Mutating a minibinder against a DUF1579 family protein

The target was a DUF1579 family protein from Gemmatimonadota, possibly a single domain of it. The site was mostly a surface of strands, with exposed hydrophobic side chains bordered by loops and arginines.

Target sequence: MMRSLLTLALLLTPAIVMSQSTPPAPPAPLSLFAKLVGEWEGEATAVMGPGARHLLRQTERVEAVAGATAFAVRGRGFEKMADGREQMTFDAFAVIYLDHDHATPRMRTFTMQGGNWADPEFTLTADGYQWSMRDPRAGLIRYEMKFDQEGRWVETGAVSRDDGATWFPIFEMKLRRVK

Starting binder, 76 residues: MEEEFLKQYSAKEQLFFGFYWGKPMGYLITEEDIIDMADFIYEQHKKNNPDMDDEEIEKELEELNDMKDELLELVQ

Predicted structure:
């Protein structure tokens, strides 16, 4: 009986420690995402294959959720069709959060292809983040984000078929804050 | 750089990677995209390999069309 009560108390202790932030600031590992909160717009280029270079108007919206313990990211890309209309060809959602250790950042992503969510490897860097996944058909895919000297959100993506020895660029995005 | 990187792959392989590069990114890949990629690869592959003999070229094009049909089935 006493063991059960002590086990319950131990399960609550990490949450108390993680609540030590007194201002409405995110946990330190997620402080980058507080800088990203808002709305962003600009251009992206996606390479889907030979002759398949697509220019997109890209938007990103970042919101602090769960009391700034997690961040919601909504990305959308719009292509201009031959008849001049825009079509949304990219609609993605990600949650950035901390693991149960209150220190390891995690990402879960969802895309227009339902049931195709992923938990990529996610790492904070000195000036941004990197995320990657290995796909048995596409290879090793890596995205890197940083702010440029003008404060724009710059993100690039590349694929490797040889375990990171050489890289083929597949994505570039450069956004300015609009809100 | 894109052209040099892709030269190491057959026409069939270029379509395969083109399709599977797009899927993990989460971009919508349509039947039209598959057809357009296959058409582009066909024309560029002929231009990039002028010294292939006729039998080799015909085999590459057959394999490209087979891959195209396979990928079109996947997006249904």
């Amino acid at each position: 009986m006493m063991r059960s009560l002590l086990t319950l108390a131990l399960l609550l202790t990490p949450a108390i420690v993680m609540s030590q932030s007194t201002p409405p600031a995110p946990p330190a590992p997620l402080s980058l995402f507080a800088k990203l909160v808002g709305e962003w717009e600009g251009e992206a280029t996606a390479v889907m294959g030979p002759g398949a270079r697509h220019l997109l108007r890209q938007t990103e919206r970042v919101e602090a959720v769960a009391g700034a313990t997690a961040f919601a990211v909504r990305g959308r890309g719009f292509e201009k069709m031959a008849d001049g209309r825009e079509q949304m060809t990219f609609d993605a959602f990600a949650v950035i959060y901390l693991d149960h250790d209150h220190a390891t950042p995690r990402m879960r992503t969802f895309t227009m292809q339902g049931g195709n969510w992923a938990d990529p490897e996610f790492t904070l860097t000195a000036d941004g983040y990197q995320w990657s996944m290995r796909d048995p058909r596409a290879g090793l895919i890596r995205y890197e984000m940083k702010f440029d000297q003008e404060g724009r959100w710059v993100e690039t993506g590349a694929v490797s078929r040889d375990d990171g020895a050489t890289w083929f660029p597949i994505f570039e995005m450069k956004l300015r804050r609009v809100k | 750089m894109e052209e040099e990187f892709l030269k190491q792959y057959s026409a069939k392989e270029q379509l395969f990677f083109g399709f599977y590069w797009g899927k993990p990114m989460g971009y919508l890949i349509t039947e039209e995209d598959i057809i357009d990629m296959a058409d582009f690869i066909y024309e560029q592959h002929k231009k990039n390999n002028p010294d292939m003999d006729d039998e080799e070229i015909e085999k590459e094009l057959e394999e490209l069309n087979d891959m195209k049909d396979e990928l079109l089935e996947l997006v249904q």

All the structures and outcomes described here came from computation, and none was measured in an experiment.

In the starting model, the binder's first helix lay against target F168 and P50. Its second helix faced target R137, A138, V159, R161 and I170, the following loop paired with the strand at target T89, and the third helix covered target P50 to A52. Each design was built on the best one so far, which I call the incumbent, and compared with it.

The first design, Y9F+F16M+L28S, was predicted to perform on par with the starting binder. In the binder's first loop, F9 leaned more fully on target R161 than tyrosine had, while M16 in the second helix kept the contact with target R137. Binder S28 retained the backbone hydrogen bond to target T89 and also touched target M112. A bond between backbones needs no particular side chain, which may be why serine was tolerated. None of these mutations was kept.

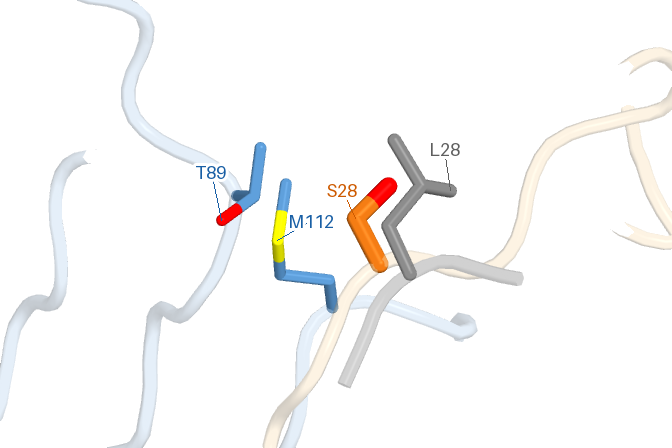
Binder L28S beside target T89 and M112, with the old side chain in gray, the new one in orange and target residues in blue. Here and below, any dashes link polar atoms that lie close in one sampled model; the text goes by what most predictions agree on, which may be fewer bonds.

If I had to sum up the prediction for E2D in a word, it would be neutral. Binder E2, at the start of the first helix, had rested on target F168, whereas the shorter aspartate only grazed target F168 and R53. That contact seemed to be worth little, and the starting binder stayed.

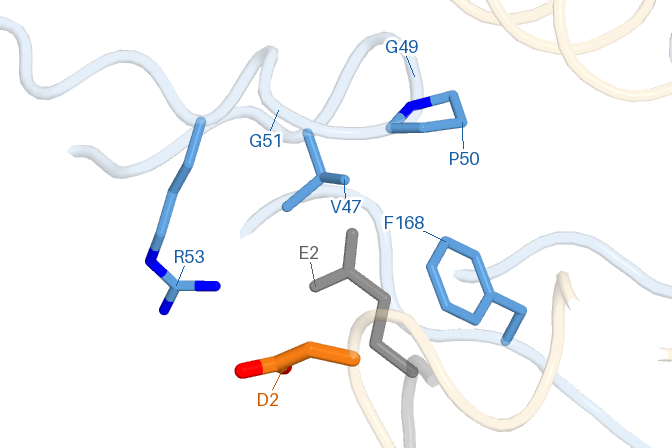
Binder E2D with nearby target residues, including R53 and F168.

The next design carried E2N, and the computed outcome was essentially no change in binding. Asparagine removed the charge and made only glancing contact with target F168. Elsewhere, binder L6 reached target F168 and binder P24 drew away from target D135 and A138, with no evident net effect. The mutation was dropped.

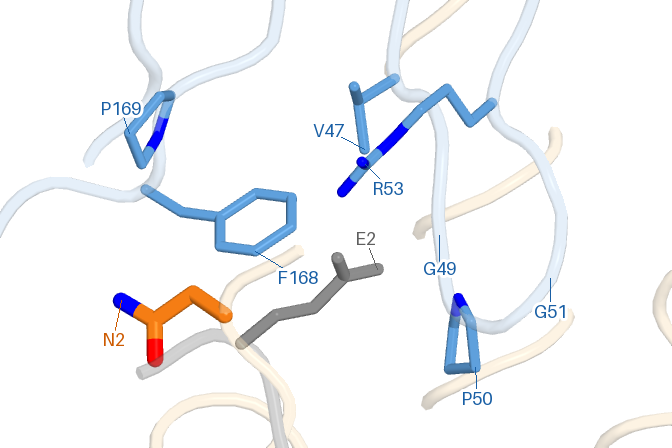
Binder E2N near target R53, F168 and P169.

Judged against the incumbent, P24N conferred greatly improved predicted binding. Binder P24, late in the second helix, had touched target D135, A138 and I141, and asparagine kept only I141. Meanwhile binder L6 gained target G49 and binder W21 gained target I170, while binder Y27 lost target A46 and L56. These contacts do not explain so large a gain. Proline lacks a backbone NH and constrains a helix, so replacing it may have let this segment settle better. This design became the incumbent.

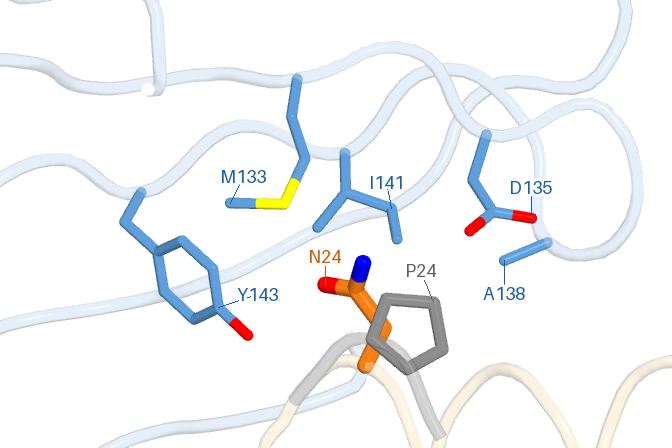
Binder P24N among target M133, D135, A138, I141 and Y143.

W21S was expected to lower affinity for the target. From the second helix, binder W21 had spread across target M48, A138, V159, F168 and I170 and hydrogen bonded to the A138 backbone. Serine merely brushed A138, V159 and I170, probably leaving much of that hydrophobic patch uncovered. Tryptophan stayed.

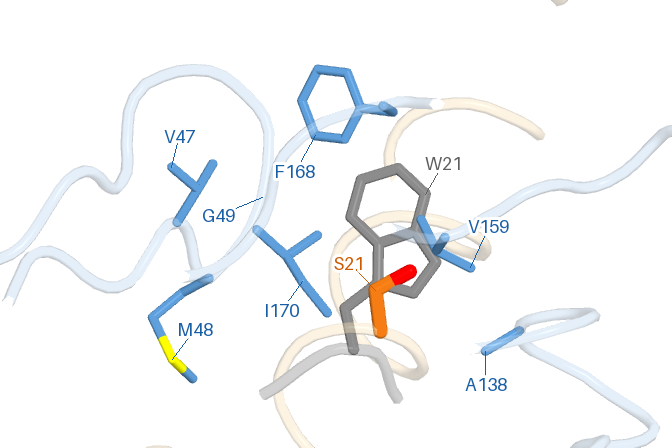
Binder W21S facing target M48, A138, V159, F168 and I170.

Against the incumbent, G18N lost heavily on predicted binding. Binder G18, also in the second helix, had scarcely met target M48. Asparagine added contacts with target G49 and P50 and a hydrogen bond to the G49 backbone, but binder I29 and M37 both lost target M48. My inference is that a side chain here crowded the target and disturbed the surrounding fit, at a cost the new bond could not repay. Glycine was retained.

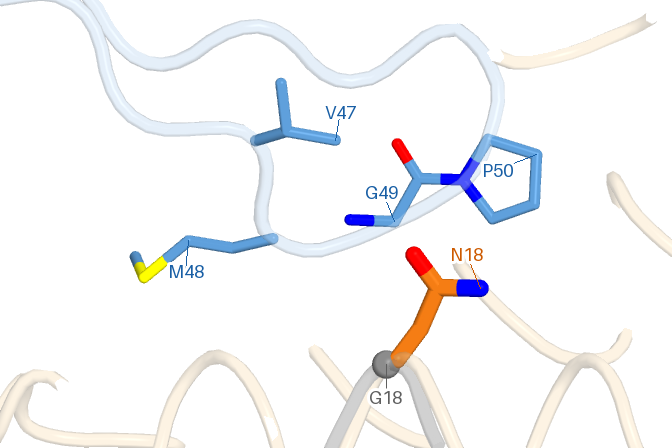
Binder G18N next to target V47, M48, G49 and P50.

The F17V variant was predicted to perform far worse than the incumbent. The ring of binder F17 had lain against target R161, a favorable arrangement for an aromatic face and an arginine. Valine touched target A138 instead, and along the same helix binder Y20 lost target R137 and binder W21 lost its hydrogen bond. The missing ring was a likely cause, perhaps compounded by valine's poor fit in helices. The design was set aside.

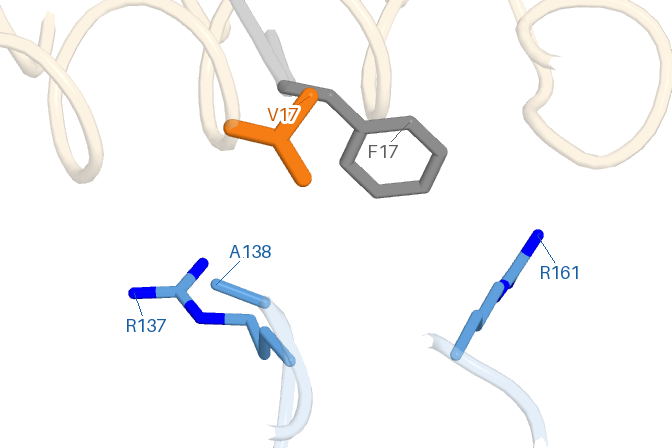
Binder F17V with target R137, A138 and R161.

In a word, the modelled effect of E2G was neutral. In this incumbent, binder E2 formed a salt bridge with target R53 and leaned on target F168. Glycine gave up the bridge and nearly all of the packing. Exposed salt bridges often contribute little because water competes for both partners, which would fit all three substitutions here. The incumbent stood.

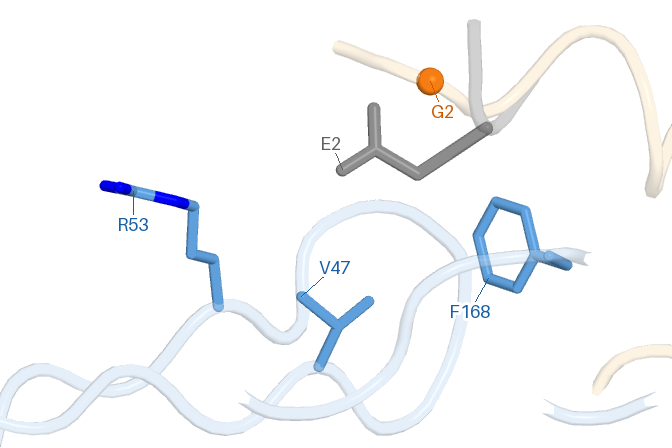
Binder E2G near target V47, R53 and F168.

Another design introduced F17R, and the predicted outcome was a decline in binding. Arginine lost the contact with target R161 and only skimmed target R137 and A138, while binder W21 exchanged its hydrogen bond to target A138 for one to the backbone of target V47. A positive charge probably suited this arginine-lined edge poorly, but since valine also lost, the common explanation was the absent aromatic ring. F17 stayed.

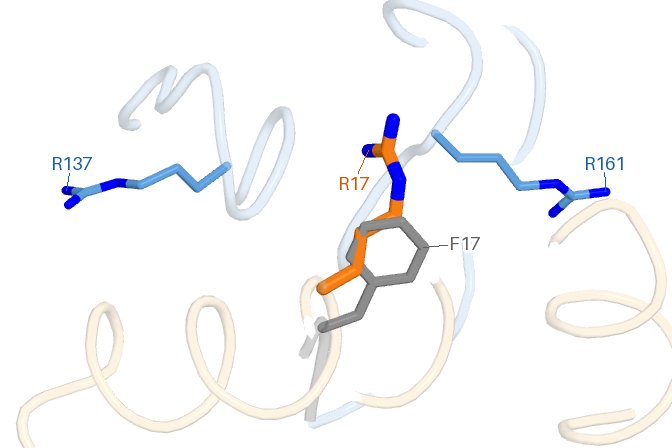
Binder F17R beside target R137 and R161.

Compared with the incumbent, L6F conferred improved binding in the prediction. Binder L6, in the first helix, had touched target G49 and P50. Phenylalanine held both and extended to target F168, and binder Q14 also gained target P50. The larger ring plausibly bridged the space between the target's proline and phenylalanine, both good partners for an aromatic group. L6F was carried forward with P24N.

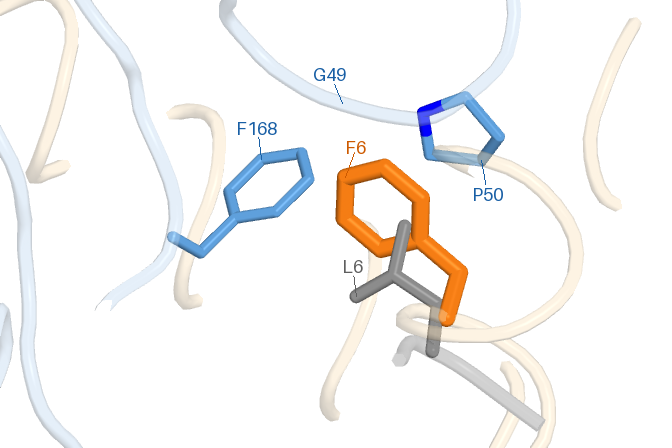
Binder L6F with target G49, P50 and F168.

W21M was expected to reduce affinity. Methionine touched target M48 and I170, but gave up the tryptophan's contacts with target A138, V159 and F168, along with the hydrogen bond. Being hydrophobic was apparently not enough, as a thin, flexible chain offers neither the breadth of an indole nor its NH donor. The mutation was not kept.

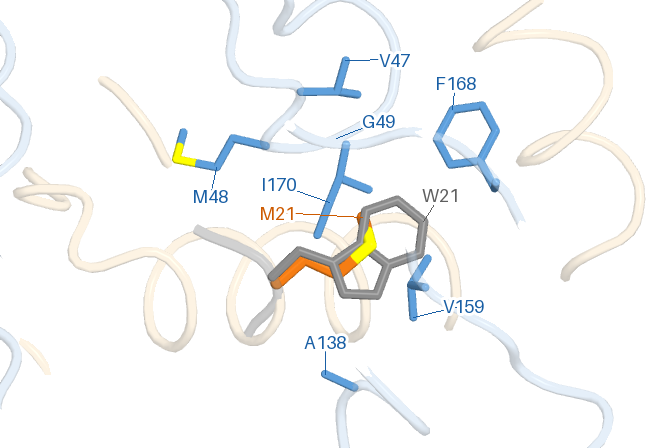
Binder W21M among target M48, A138, V159, F168 and I170.

N24L+M25V+I41W likely lost to the incumbent on binding, by a wide computed margin. Binder L24 touched target M133, D135, A138 and I141, but could not make the hydrogen bond to target Y143 that N24 had in this incumbent. Next to it, V25 kept target F90, I170 and F171 but lost A46, and in the third helix W41 sat on target P50 as isoleucine had. The backbone bond between binder G26 and target D91 also disappeared. The end of the second helix may have been distorted, though no single mutation could be blamed. All three were discarded.

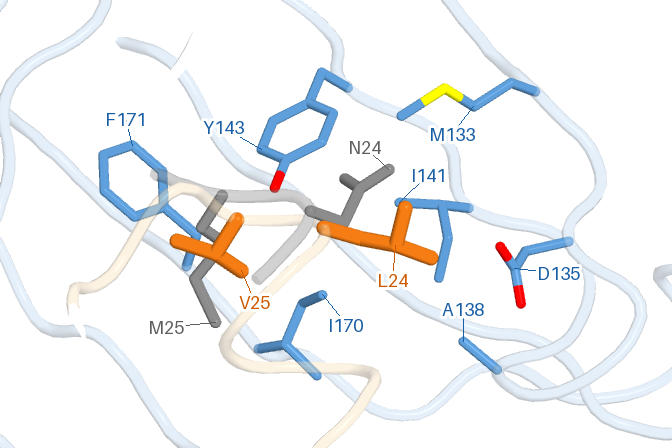
Binder M25V and N24L near target M133, D135, I141, Y143, I170 and F171.

Against the target, the F16E+K23L+Y27M variant was predicted to perform better than the incumbent. Binder E16 stayed against target R137, now with a complementary charge, although no salt bridge was seen. Farther along the second helix, L23 kept its backbone hydrogen bond to target T111 and added contacts with target M112 and N116. In the loop, M27 gave up the tyrosine's hydrogen bonds to target H54 and E79 and lay among target A46, M48, H54 and F90. Better hydrophobic fit and less positive charge near the target's arginines were both plausible reasons, but the mutations were not tested separately. All three joined the incumbent.

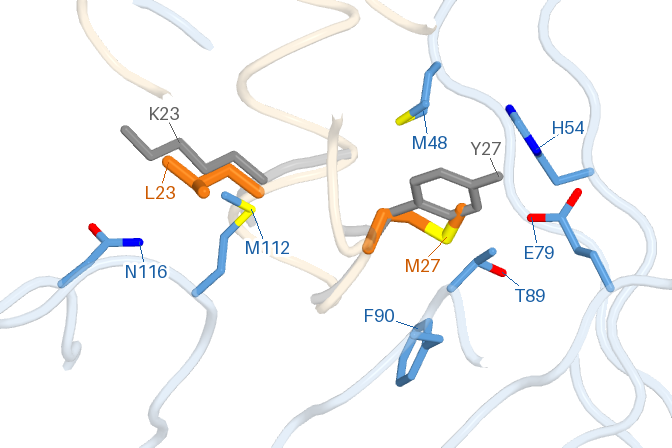
Binder Y27M and K23L with target M48, H54, E79, F90, M112 and N116.

W21M was then made on this new background, and my one-word summary of the prediction would be worse. Methionine reached target M48, A138 and I170, but lost V47, V159, F168 and the hydrogen bond. Binder L23 also let go of target T111 and M112. The changed surroundings did not appear to make the indole dispensable, so it remained.

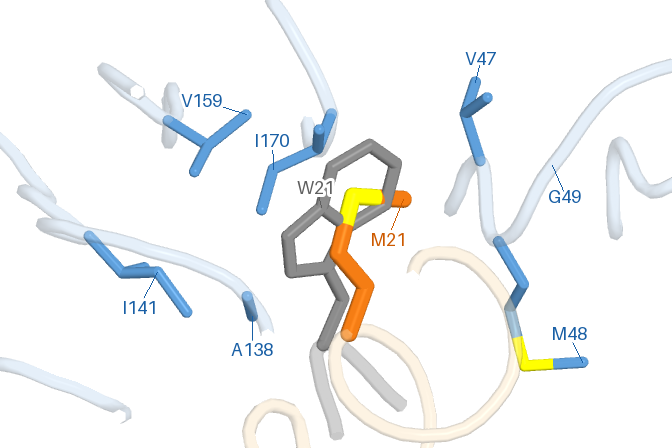
Binder W21M beside target V47, M48, A138, V159 and I170.

With E3D, the computed outcome for binding was no real change. Neither glutamate nor aspartate at this position in the first helix made lasting contact with the target, and the charge was the same. The incumbent was unchanged.

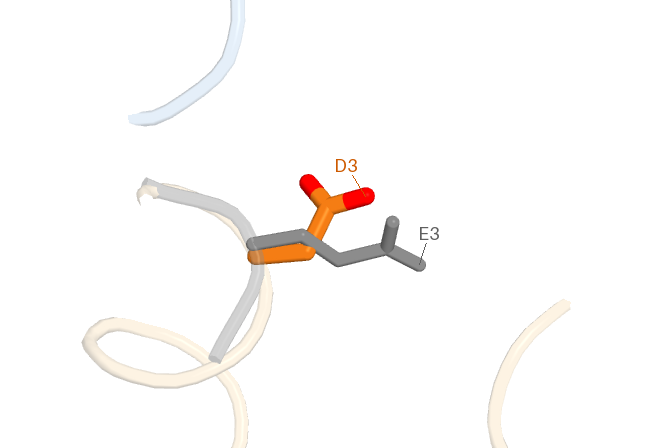
Binder E3D, with no target residue close enough to draw.

Judged against the incumbent, I57F conferred no appreciable change in predicted binding. This residue in the binder's fourth helix stayed clear of the target in both forms, which probably explains why the extra bulk mattered little. Binder W21 lost target M48 without evident cost. The mutation was not adopted.

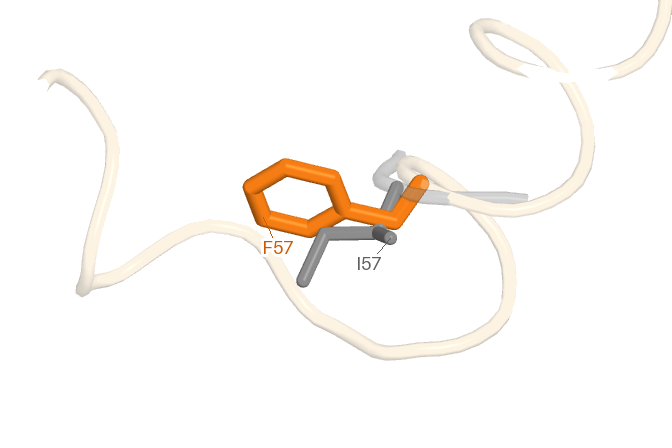
Binder I57F, with no target residue near enough to appear.

Y9H was expected to lower affinity sharply. Binder Y9 had rested against target R161, whereas histidine held no consistent contact with the target. Binder F17 also lost target A138, and binder W21 lost target V47 and M48. Phenylalanine had been tolerated here in the first design, albeit with other mutations and on an earlier background. I would therefore suspect that the smaller, more polar ring mattered more than the missing hydroxyl. Tyrosine stayed.

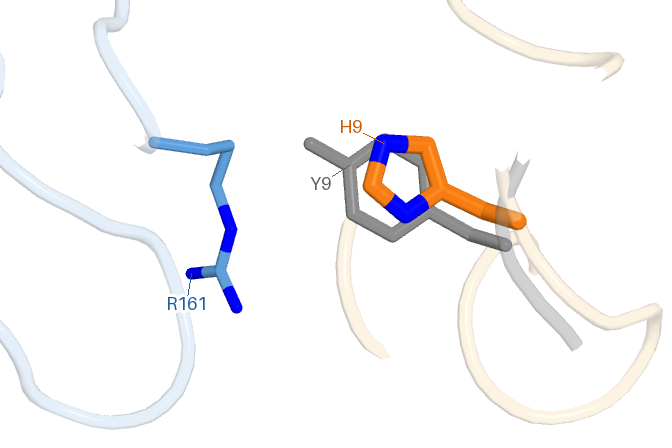
Binder Y9H beside target R161.

Against the incumbent, F5E likely lost on binding, according to the prediction. Both side chains reached target F168 from the first helix, but glutamate replaced an aromatic pairing with a carboxylate next to a nonpolar ring, presumably a poorer match. Among other shifts, binder E16 lost target R137 and binder F17 lost target A138. F5 was retained.

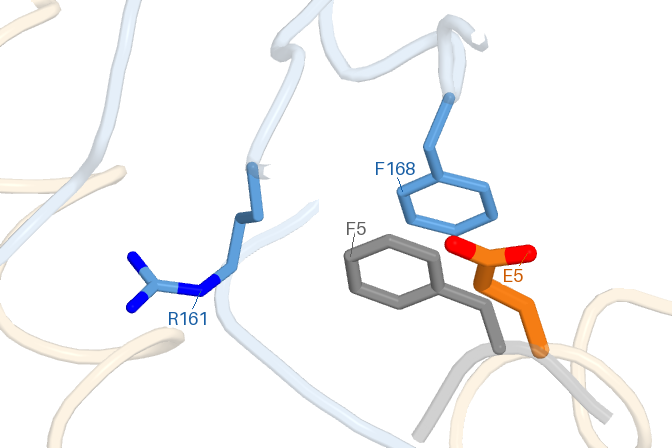
Binder F5E near target R161 and F168.

The best design overall was L6F+F16E+K23L+P24N+Y27M. It was predicted to bind far better than the starting binder, and its interface was modelled with confidence.

Final sequence: MEEEFFKQYSAKEQLEFGFYWGLNMGMLITEEDIIDMADFIYEQHKKNNPDMDDEEIEKELEELNDMKDELLELVQ

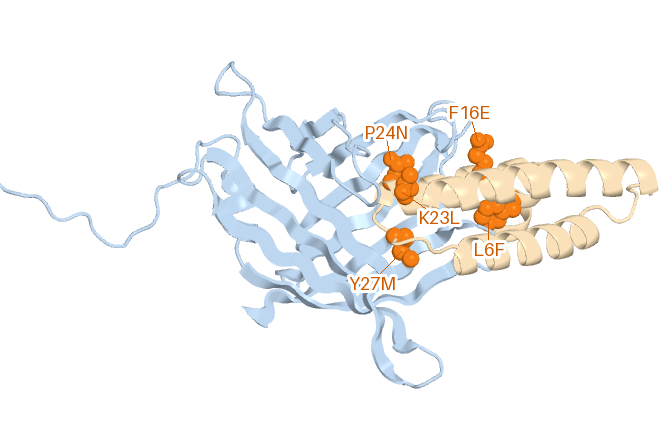
The whole final complex, with the target in pale blue, the binder in pale orange and the side chains that differ from the start as orange spheres.

For this target, the predictions favored an aromatic binding face. At its center was binder W21, covering the patch around target V159, F168 and I170 and bonding to the A138 backbone. They favored phenylalanines at binder positions 5 and 6 against target F168, and binder Y9 and F17 against target R161. Binder position 18 did better as glycine than as asparagine, and position 24 did far better as asparagine than as proline. Binder E16, L23 and M27 were favored as a set. The final model also placed binder M25 against target F90, I170 and F171, and paired the backbones of binder G26 and L28 with target D91 and T89, although none of these was tested alone.

Binder positions 2, 3 and 57 were indifferent to the mutations tried. The predictions argued against shrinking W21, replacing the rings at binder positions 5, 9 and 17 with smaller or charged groups, and crowding the target's M48 to P50 segment from binder position 18.